A binder at this site on the ribosomal silencing factor RsfS, from Bacteroidia, faced a mixed surface. Aromatic and aliphatic side chains on strands and helices lay close to acidic ones, so the problem was to cover the nonpolar groups without burying a charge unpaired. The structures and outcomes described here are all model predictions, and none has been checked by experiment.

The target sequence: MAIKEKKSETKKLLSKVVSSIQDKKGKDIISIDLSKIDNSITNYFVICSASSTTQADAIYDEIMEKVHVDLNIKPFHREGYENSEWILIDYFDLVVHIFLEDVRNFYKLEDLWADGIIKRYQNVD

The starting nanobody: QVQLVESGGGLVQAGGSLRLSCAASGSISNAISLGWYRQAPGKQRELVAAIIGNRIIMYADSVKGRFTLSRDNAKNTVYLQMNSLKPEDTAVYYCNVVLNGAYWGQGTQVTVSS

The two are predicted to dock like this:
Amino acid sequence: MAIKEKKSETKKLLSKVVSSIQDKKGKDIISIDLSKIDNSITNYFVICSASSTTQADAIYDEIMEKVHVDLNIKPFHREGYENSEWILIDYFDLVVHIFLEDVRNFYKLEDLWADGIIKRYQNVD
Amino acid sequence: QVQLVESGGGLVQAGGSLRLSCAASGSISNAISLGWYRQAPGKQRELVAAIIGNRIIMYADSVKGRFTLSRDNAKNTVYLQMNSLKPEDTAVYYCNVVLNGAYWGQGTQVTVSS
């Protein structure tokens, strides 16, 4: 019961985060399912690209607003929103990464989860 | 501006161990990411290990089970314990801290002889 309910809640969070990114035209959206990896302390990473710090801020604000309003979920931790080159929103079971395109390509964060299951989401133009 | 000073590199035989340290000149407690990259001659720089959001520790598949990333916030220091070293681990290792900007150490050479 509790495990099934928690997985369902995490899936709702994932869907809300992805749609919020799409609503603000975030690009190159992926999720990385870490739930099958032993000793994982989070279930998902969601990574997207923004073309400007203004867009990164807009994506950040949309996620925070929609997740709070629609799911009544607040983040455990957040960082990077002051300069918006790399914004992290930690919802404990799911961590969102919003990068400027060049910053994402530089850090190659997704290389760390070769064992995770990657899903790619459609860009909305 | 935060300065990063790396230490602990050197020459070691395969199967050996090294402990890399990265001392920061300022607080690292609110970093987006704390970690280590490496670059071998003729190869692209690769991410080795990172502490993300002060909570999530992730490792490249090639080092899982052999390397341990840790930190000491009181000393503003990040550590990489490297065990069971292989010749393939030979590289320059760079400390990276992401706060309100990105900071990099100058690199420390790790050489693993067969």
């Amino acid at each position: 019961m509790a495990i099934k309910e928690k997985k369902s809640e995490t899936k709702k969070l994932l869907s809300k985060v992805v749609s919020s990114i799409q609503d603000k035209k975030g690009k190159d959206i992926i999720s990385i399912d870490l739930s099958k990896i032993d000793n994982s302390i989070t279930n998902y990473f969601v990574i997207c690209s923004a073309s400007s710090t203004t867009q990164a801020d807009a994506i950040y604000d949309e996620i925070m607003e929609k997740v709070h309003v629609d799911l009544n979920i607040k983040p455990f931790h957040r960082e990077g929103y002051e300069n918006s080159e790399w914004i992290l929103i930690d919802y404990f079971d799911l961590v969102v990464h919003i990068f400027l395109e060049d910053v994402r390509n530089f850090y190659k964060l997704e290389d760390l989860w070769a064992d995770g299951i990657i899903k790619r989401y459609q860009n909305v133009d | 501006q935060v300065q990063l000073v790396e230490s602990g590199g050197g020459l070691v035989q395969a199967g050996g161990s090294l402990r890399l340290s990265c001392a920061a000149s300022g607080s690292i407690s609110n970093a987006i990411s704390l970690g280590w990259y490496r670059q071998a001659p003729g190869k692209q720089r690769e991410l080795v290990a990172a502490i993300i959001g002060n909570r999530i520790i992730m490792y490249a598949d090639s080092v899982k089970g052999r390397f341990t990333l840790s930190r000491d916030n009181a000393k503003n220091t990040v550590y990489l314990q490297m065990n069971s070293l292989k010749p393939e681990d030979t590289a320059v290792y760079y400390c990276n801290v992401v706060l309100n900007g990105a900071y990099w150490g100058q690199g420390t050479q790790v050489t693993v002889s067969s």

Numbering runs sequentially along each chain, without an antibody scheme. Each step was built on and compared with the reference, the best design up to that point.

## Step 1: M58S/N96T

M58S/N96T, in CDR2 and CDR3, ranked worse than the starting design and was dropped. Serine kept methionine's contacts with the target's helical L112 and W113 and added a hydrogen bond to W113, while binder position 96 still only grazed target Y107. The contacts did not explain the loss.

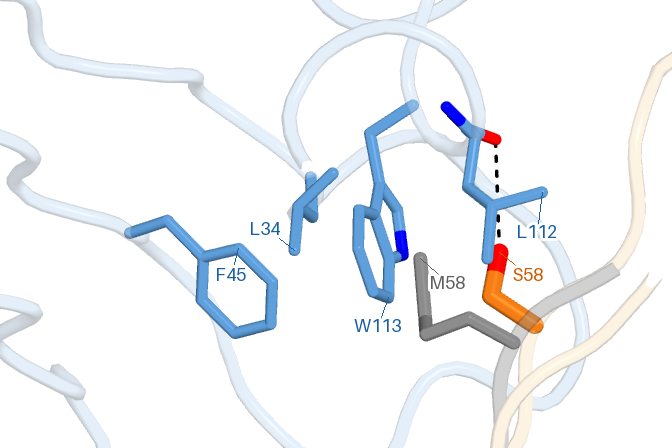
M58S near L112 and W113, with the old side chain gray, the new one orange and target residues blue. Only one of the repeated predictions is pictured each time, with dashes for its possible hydrogen bonds; the text goes by what most predictions agree on, which may be fewer bonds.

## Step 2: I32H/N96H

With I32H/N96H the design ranked far lower, and the reference stood. In CDR1, I32 had rested against target E79, G80, W86 and L88. The variant could not be placed reliably. A polar ring may have suited that largely nonpolar seat poorly, but either histidine could have been responsible.

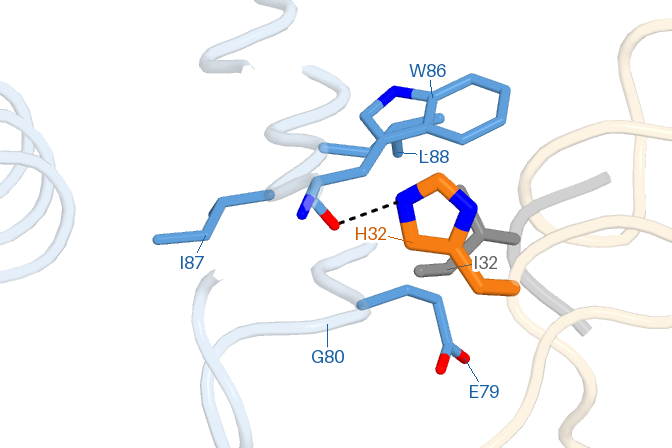
I32H with target E79, G80, W86 and L88.

## Step 3: I32V

I32V left the ranking essentially unchanged and was not kept. Valine held on to target E79, W86 and L88 but no longer reached G80, and binder K64 lost its salt bridge to target D115. A slightly smaller aliphatic group apparently sufficed.

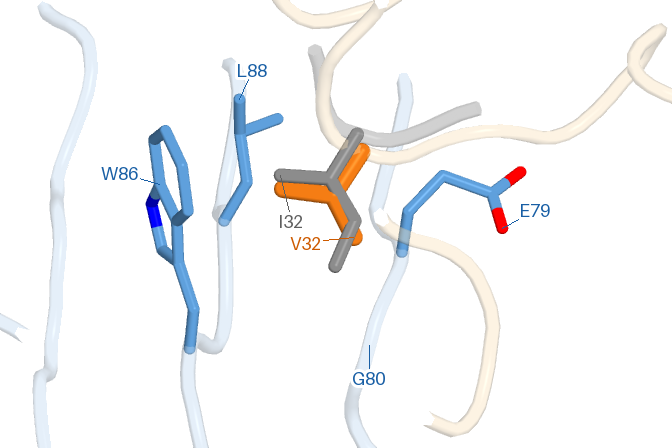
I32V with target E79, G80, W86 and L88.

## Step 4: I32W

I32W ranked far worse and was discarded. No dependable binding arrangement emerged. Since tryptophan was the only change, the likely reading was that an indole could not fit where isoleucine had lain against the target's strands.

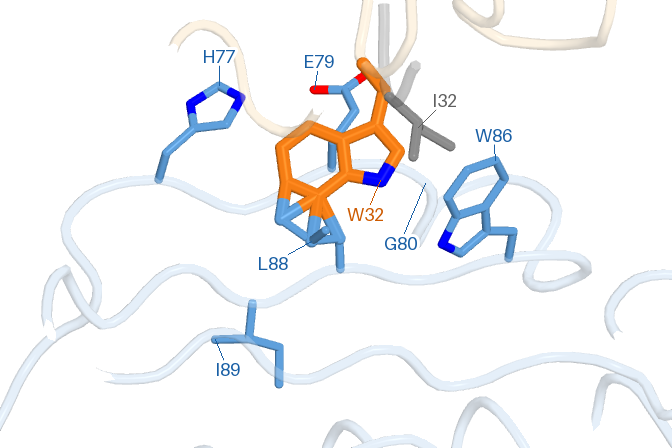
I32W with target E79, W86 and L88.

## Step 5: L99K

L99K, in CDR3, gave higher predicted affinity and became the reference. Neither leucine nor lysine made a lasting target contact, and neighboring binder N100 lost its backbone hydrogen bond to target N83. Lysine might have suited an exposed position or complemented the site's acidic character, but no direct contact accounted for the gain.

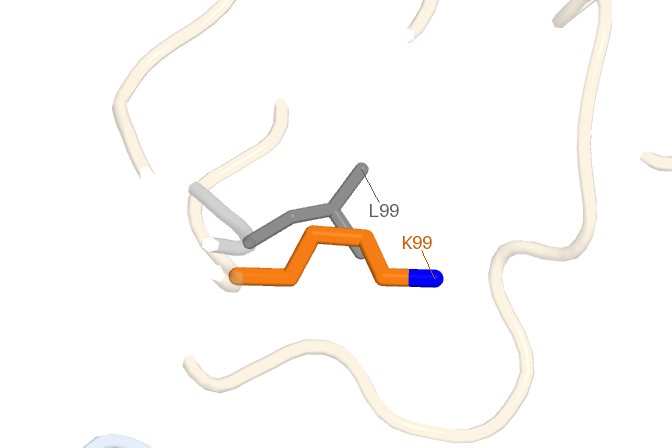
L99K, with no target residue close enough to be drawn.

## Step 6: A31G/G101Y

A31G/G101Y, in CDR1 and CDR3, ranked about level with the reference and was set aside. Glycine 31 came to brush target H77 and E79, while tyrosine 101, like the glycine before it, only skimmed target N83. Binder N100 recovered its bond to N83, and I32 lost target G80. Both changed positions seemed peripheral.

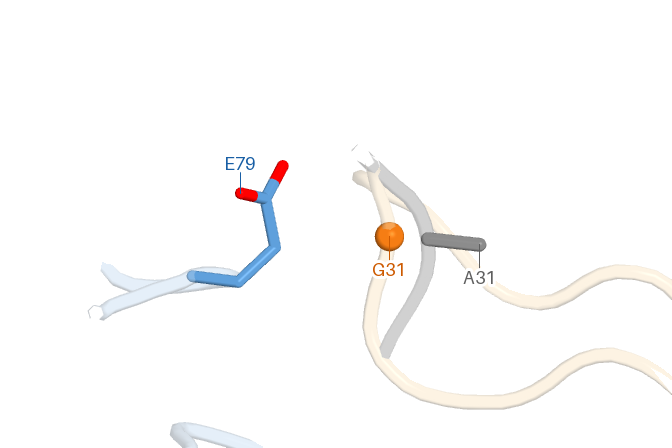
A31G beside target E79.

## Step 7: R55L/G101S

For R55L/G101S, predicted affinity was much lower, so neither change survived. In CDR2, R55 had formed a salt bridge with target D90, hydrogen-bonded to the backbone of I41 and F92, and lain against F92. Leucine offered only packing on target I41 and T42. Position 101 remained marginal, so losing the arginine's polar network was the probable cause.

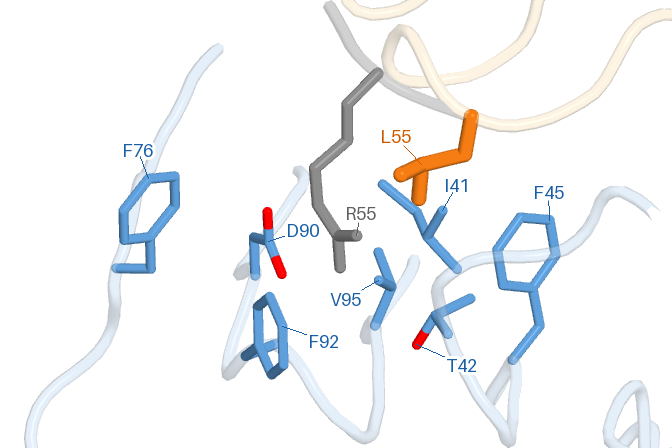
R55L with target I41, T42, D90 and F92.

## Step 8: M58Y

M58Y ranked lower and was not carried forward. In this reference, methionine touched target F45 and L112; tyrosine touched L112 and W113 instead, and binder I52 lost target L109. The rigid ring may have disturbed CDR2's fit against the helical surface, despite new contacts from binder N30 and N100.

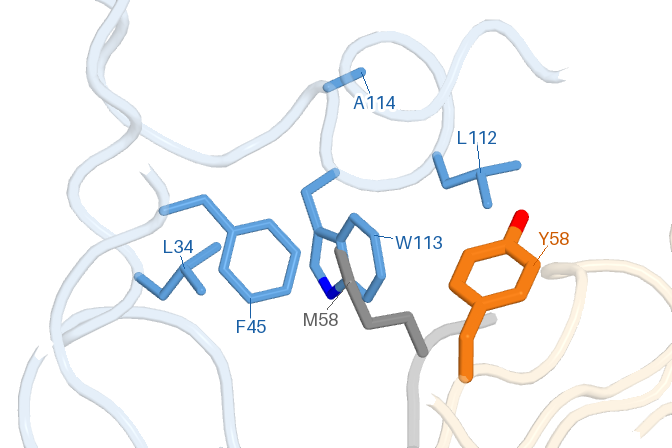
M58Y with target F45, L112 and W113.

## Step 9: R55F/A102W

R55F/A102W ranked far below the reference, which stayed in place. The complex had no trustworthy geometry. Phenylalanine could supply neither arginine's charge for target D90 nor its hydrogen bonds, consistent with step 7. However, tryptophan at CDR3 position 102, where alanine had just grazed target Y107, could also have interfered.

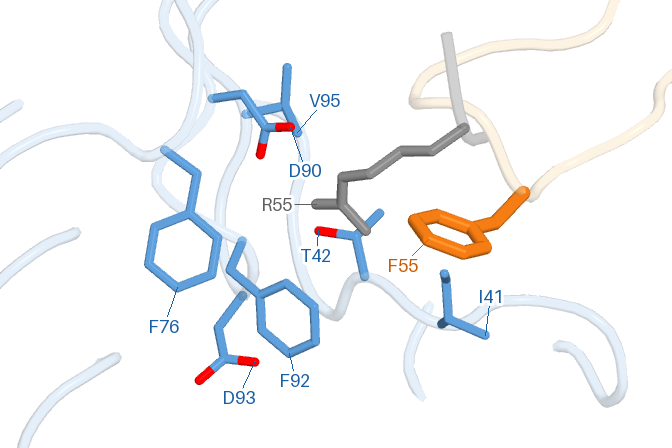
R55F with target I41, D90 and F92.

## Step 10: S33T/G53L

The pair S33T/G53L, in CDR1 and CDR2, ranked much worse and was rejected. Threonine kept serine's contact with target W86. Glycine 53 had scarcely reached target H77 and L88, whereas leucine pressed on E79, L88 and D90. Crowding those carboxylates with a bulky nonpolar group was a plausible cost, although the two changes were not separated.

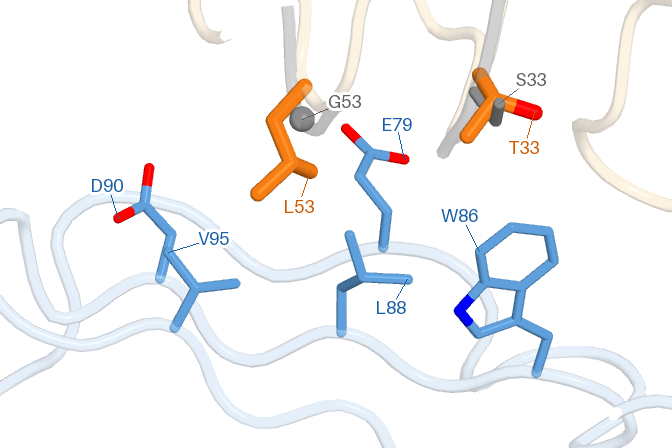
S33T/G53L with target E79, W86, L88 and D90.

## Step 11: I32T/V98M

Predicted affinity was lower with I32T/V98M, and the reference was retained. Threonine 32 touched target W86 and L88 but gave up E79 and G80. In CDR3, methionine kept valine's contacts with target W86 and Y107, and binder N96 gained packing and a hydrogen bond with Y107. Since the similarly sized valine had been tolerated at 32, threonine's hydroxyl was a suspect, as was the longer methionine.

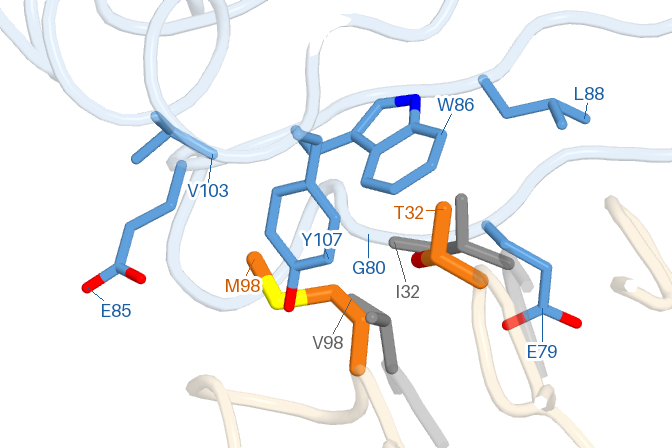
I32T/V98M with target E79, W86, L88 and Y107.

## Step 12: I57T

I57T, in CDR2, made no appreciable difference to the ranking and was not adopted. Neither side chain engaged the target consistently, which probably explained why added polarity mattered so little.

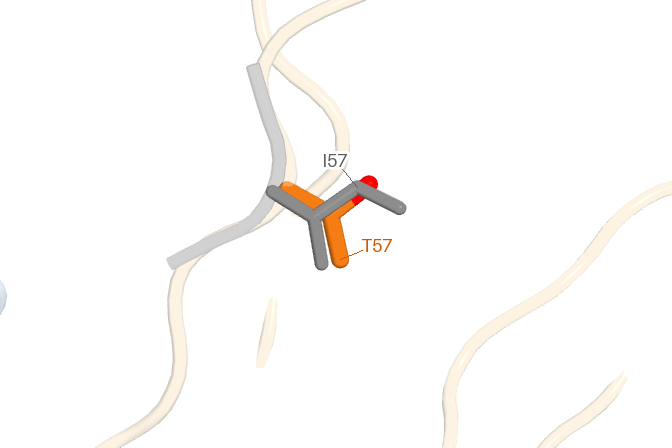
I57T, with no target residue near enough to show.

## Step 13: A31N/I32Y

A31N/I32Y ranked far lower and went no further. Position 31 made no stable contact as either residue. Tyrosine 32 met target E79 and W86 but lost G80 and L88, although binder I52 picked up target W113. Together with histidine and tryptophan, this suggested that rings fitted poorly at 32.

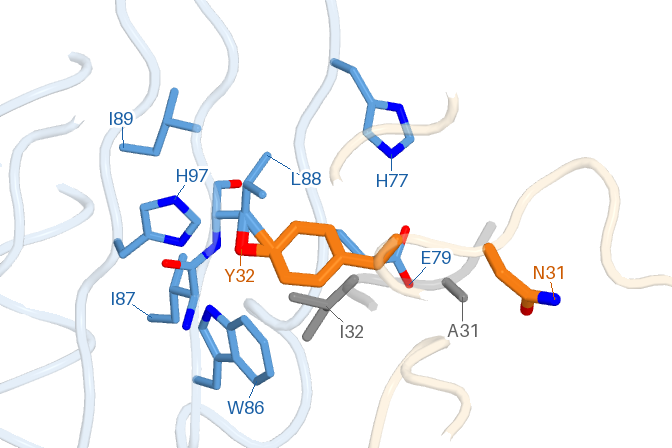
A31N/I32Y with target H77, E79, W86 and L88.

## Step 14: I56L

I56L, in CDR2, ranked worse, so isoleucine stayed. Leucine preserved the packing on target I41, T42 and F45 and added V95. With no contact lost, the penalty may have reflected shape: isoleucine branches closer to the backbone and perhaps sat more comfortably.

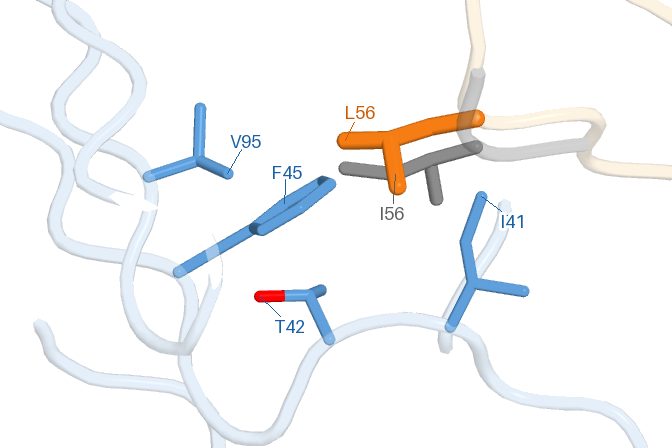
I56L with target I41, T42, F45 and V95.

## Step 15: S33L/G53A

S33L/G53A ranked better and became the new reference. Leucine 33 presented a larger nonpolar surface than serine to target W86, and alanine 53 turned a glancing approach to target L88 into packing. Binder N30 gained target H77, while I32 lost G80. Unlike leucine in step 10, alanine did not press on the carboxylates, suggesting room for only a small group at 53. Neither change could be credited alone.

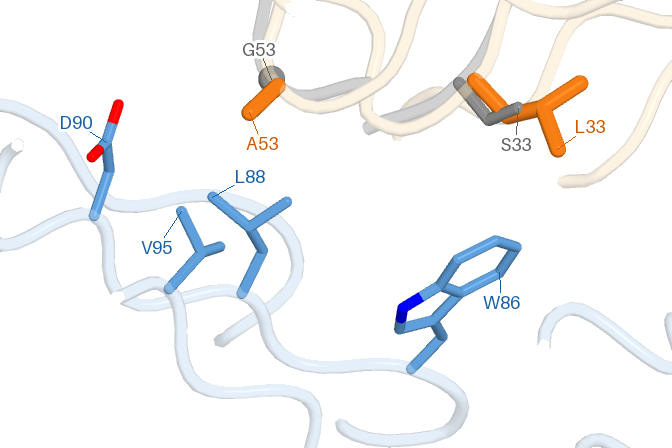
S33L/G53A with target W86, L88 and D90.

## Step 16: I57T

Tried on this reference, I57T again ranked about the same and was left out. Position 57 still had no persistent target partner. Framework R45 of the binder lost a hydrogen bond to the backbone of target F106, without evident cost.

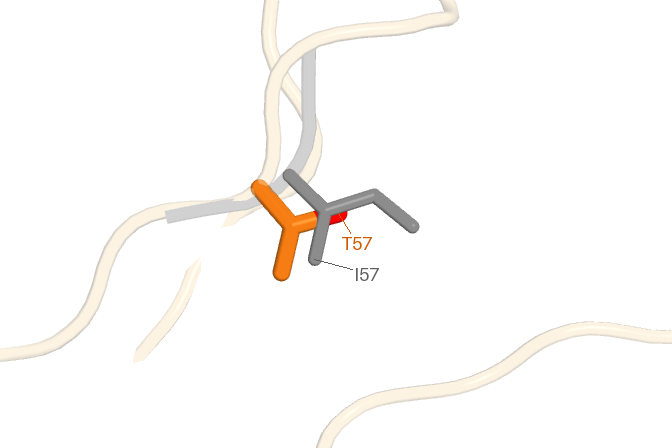
I57T, with no target residue within drawing range.

## Step 17: M58G/G101L

With M58G/G101L, predicted affinity was higher, and both changes entered the reference. Glycine 58 all but gave up methionine's packing on target L112 and W113, and leucine 101 only skimmed target N83. Binder N100 regained its backbone bond to N83, but A53 lost target L88, and R55 and I56 lost their contacts with target I41. These contacts did not explain the gain. Glycine may have let the backbone settle in a way serine and tyrosine had not, or leucine may have shaped CDR3.

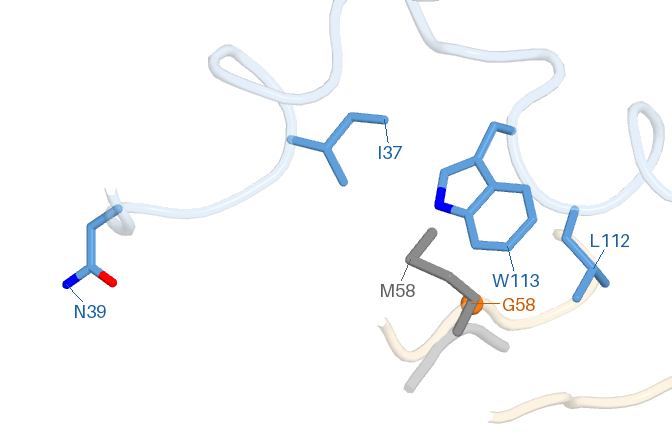
M58G with target L112 and W113.

## What the target wanted

The best design overall carried S33L/G53A/M58G/L99K/G101L and ranked far higher than the start, with a confidently predicted interface.

Its sequence: QVQLVESGGGLVQAGGSLRLSCAASGSISNAILLGWYRQAPGKQRELVAAIIANRIIGYADSVKGRFTLSRDNAKNTVYLQMNSLKPEDTAVYYCNVVKNLAYWGQGTQVTVSS

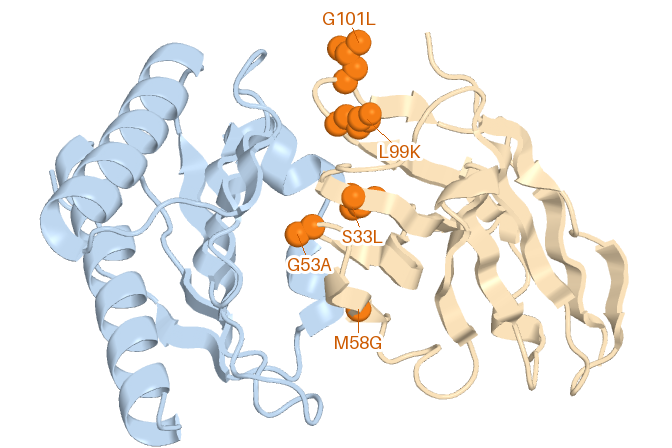
The whole final complex, with the target pale blue, the binder pale orange and side chains that differ from the start as orange spheres.

The predictions favored nonpolar cover for the target's W86, L88 and Y107, supplied by binder I32, L33 and V98. Position 32 suited a compact aliphatic side chain, isoleucine or valine. In CDR2, they favored arginine at 55, paired with target D90 and the F92 backbone, and isoleucine over leucine at 56, against target F45. Binder I52 and framework L47 covered target L109 and L112, while Y37, R45 and W104 engaged F106 and Y107, though none of these binder positions was varied.

Away from that core, lysine was preferred to leucine at 99, and 57 accepted isoleucine or threonine. Leucine 33 with alanine 53, and glycine 58 with leucine 101, were supported only as pairs. The predictions argued against rings at 32, nonpolar replacements for R55, tyrosine at 58 and probably bulk at 53. Extra contacts alone were a poor guide to predicted affinity.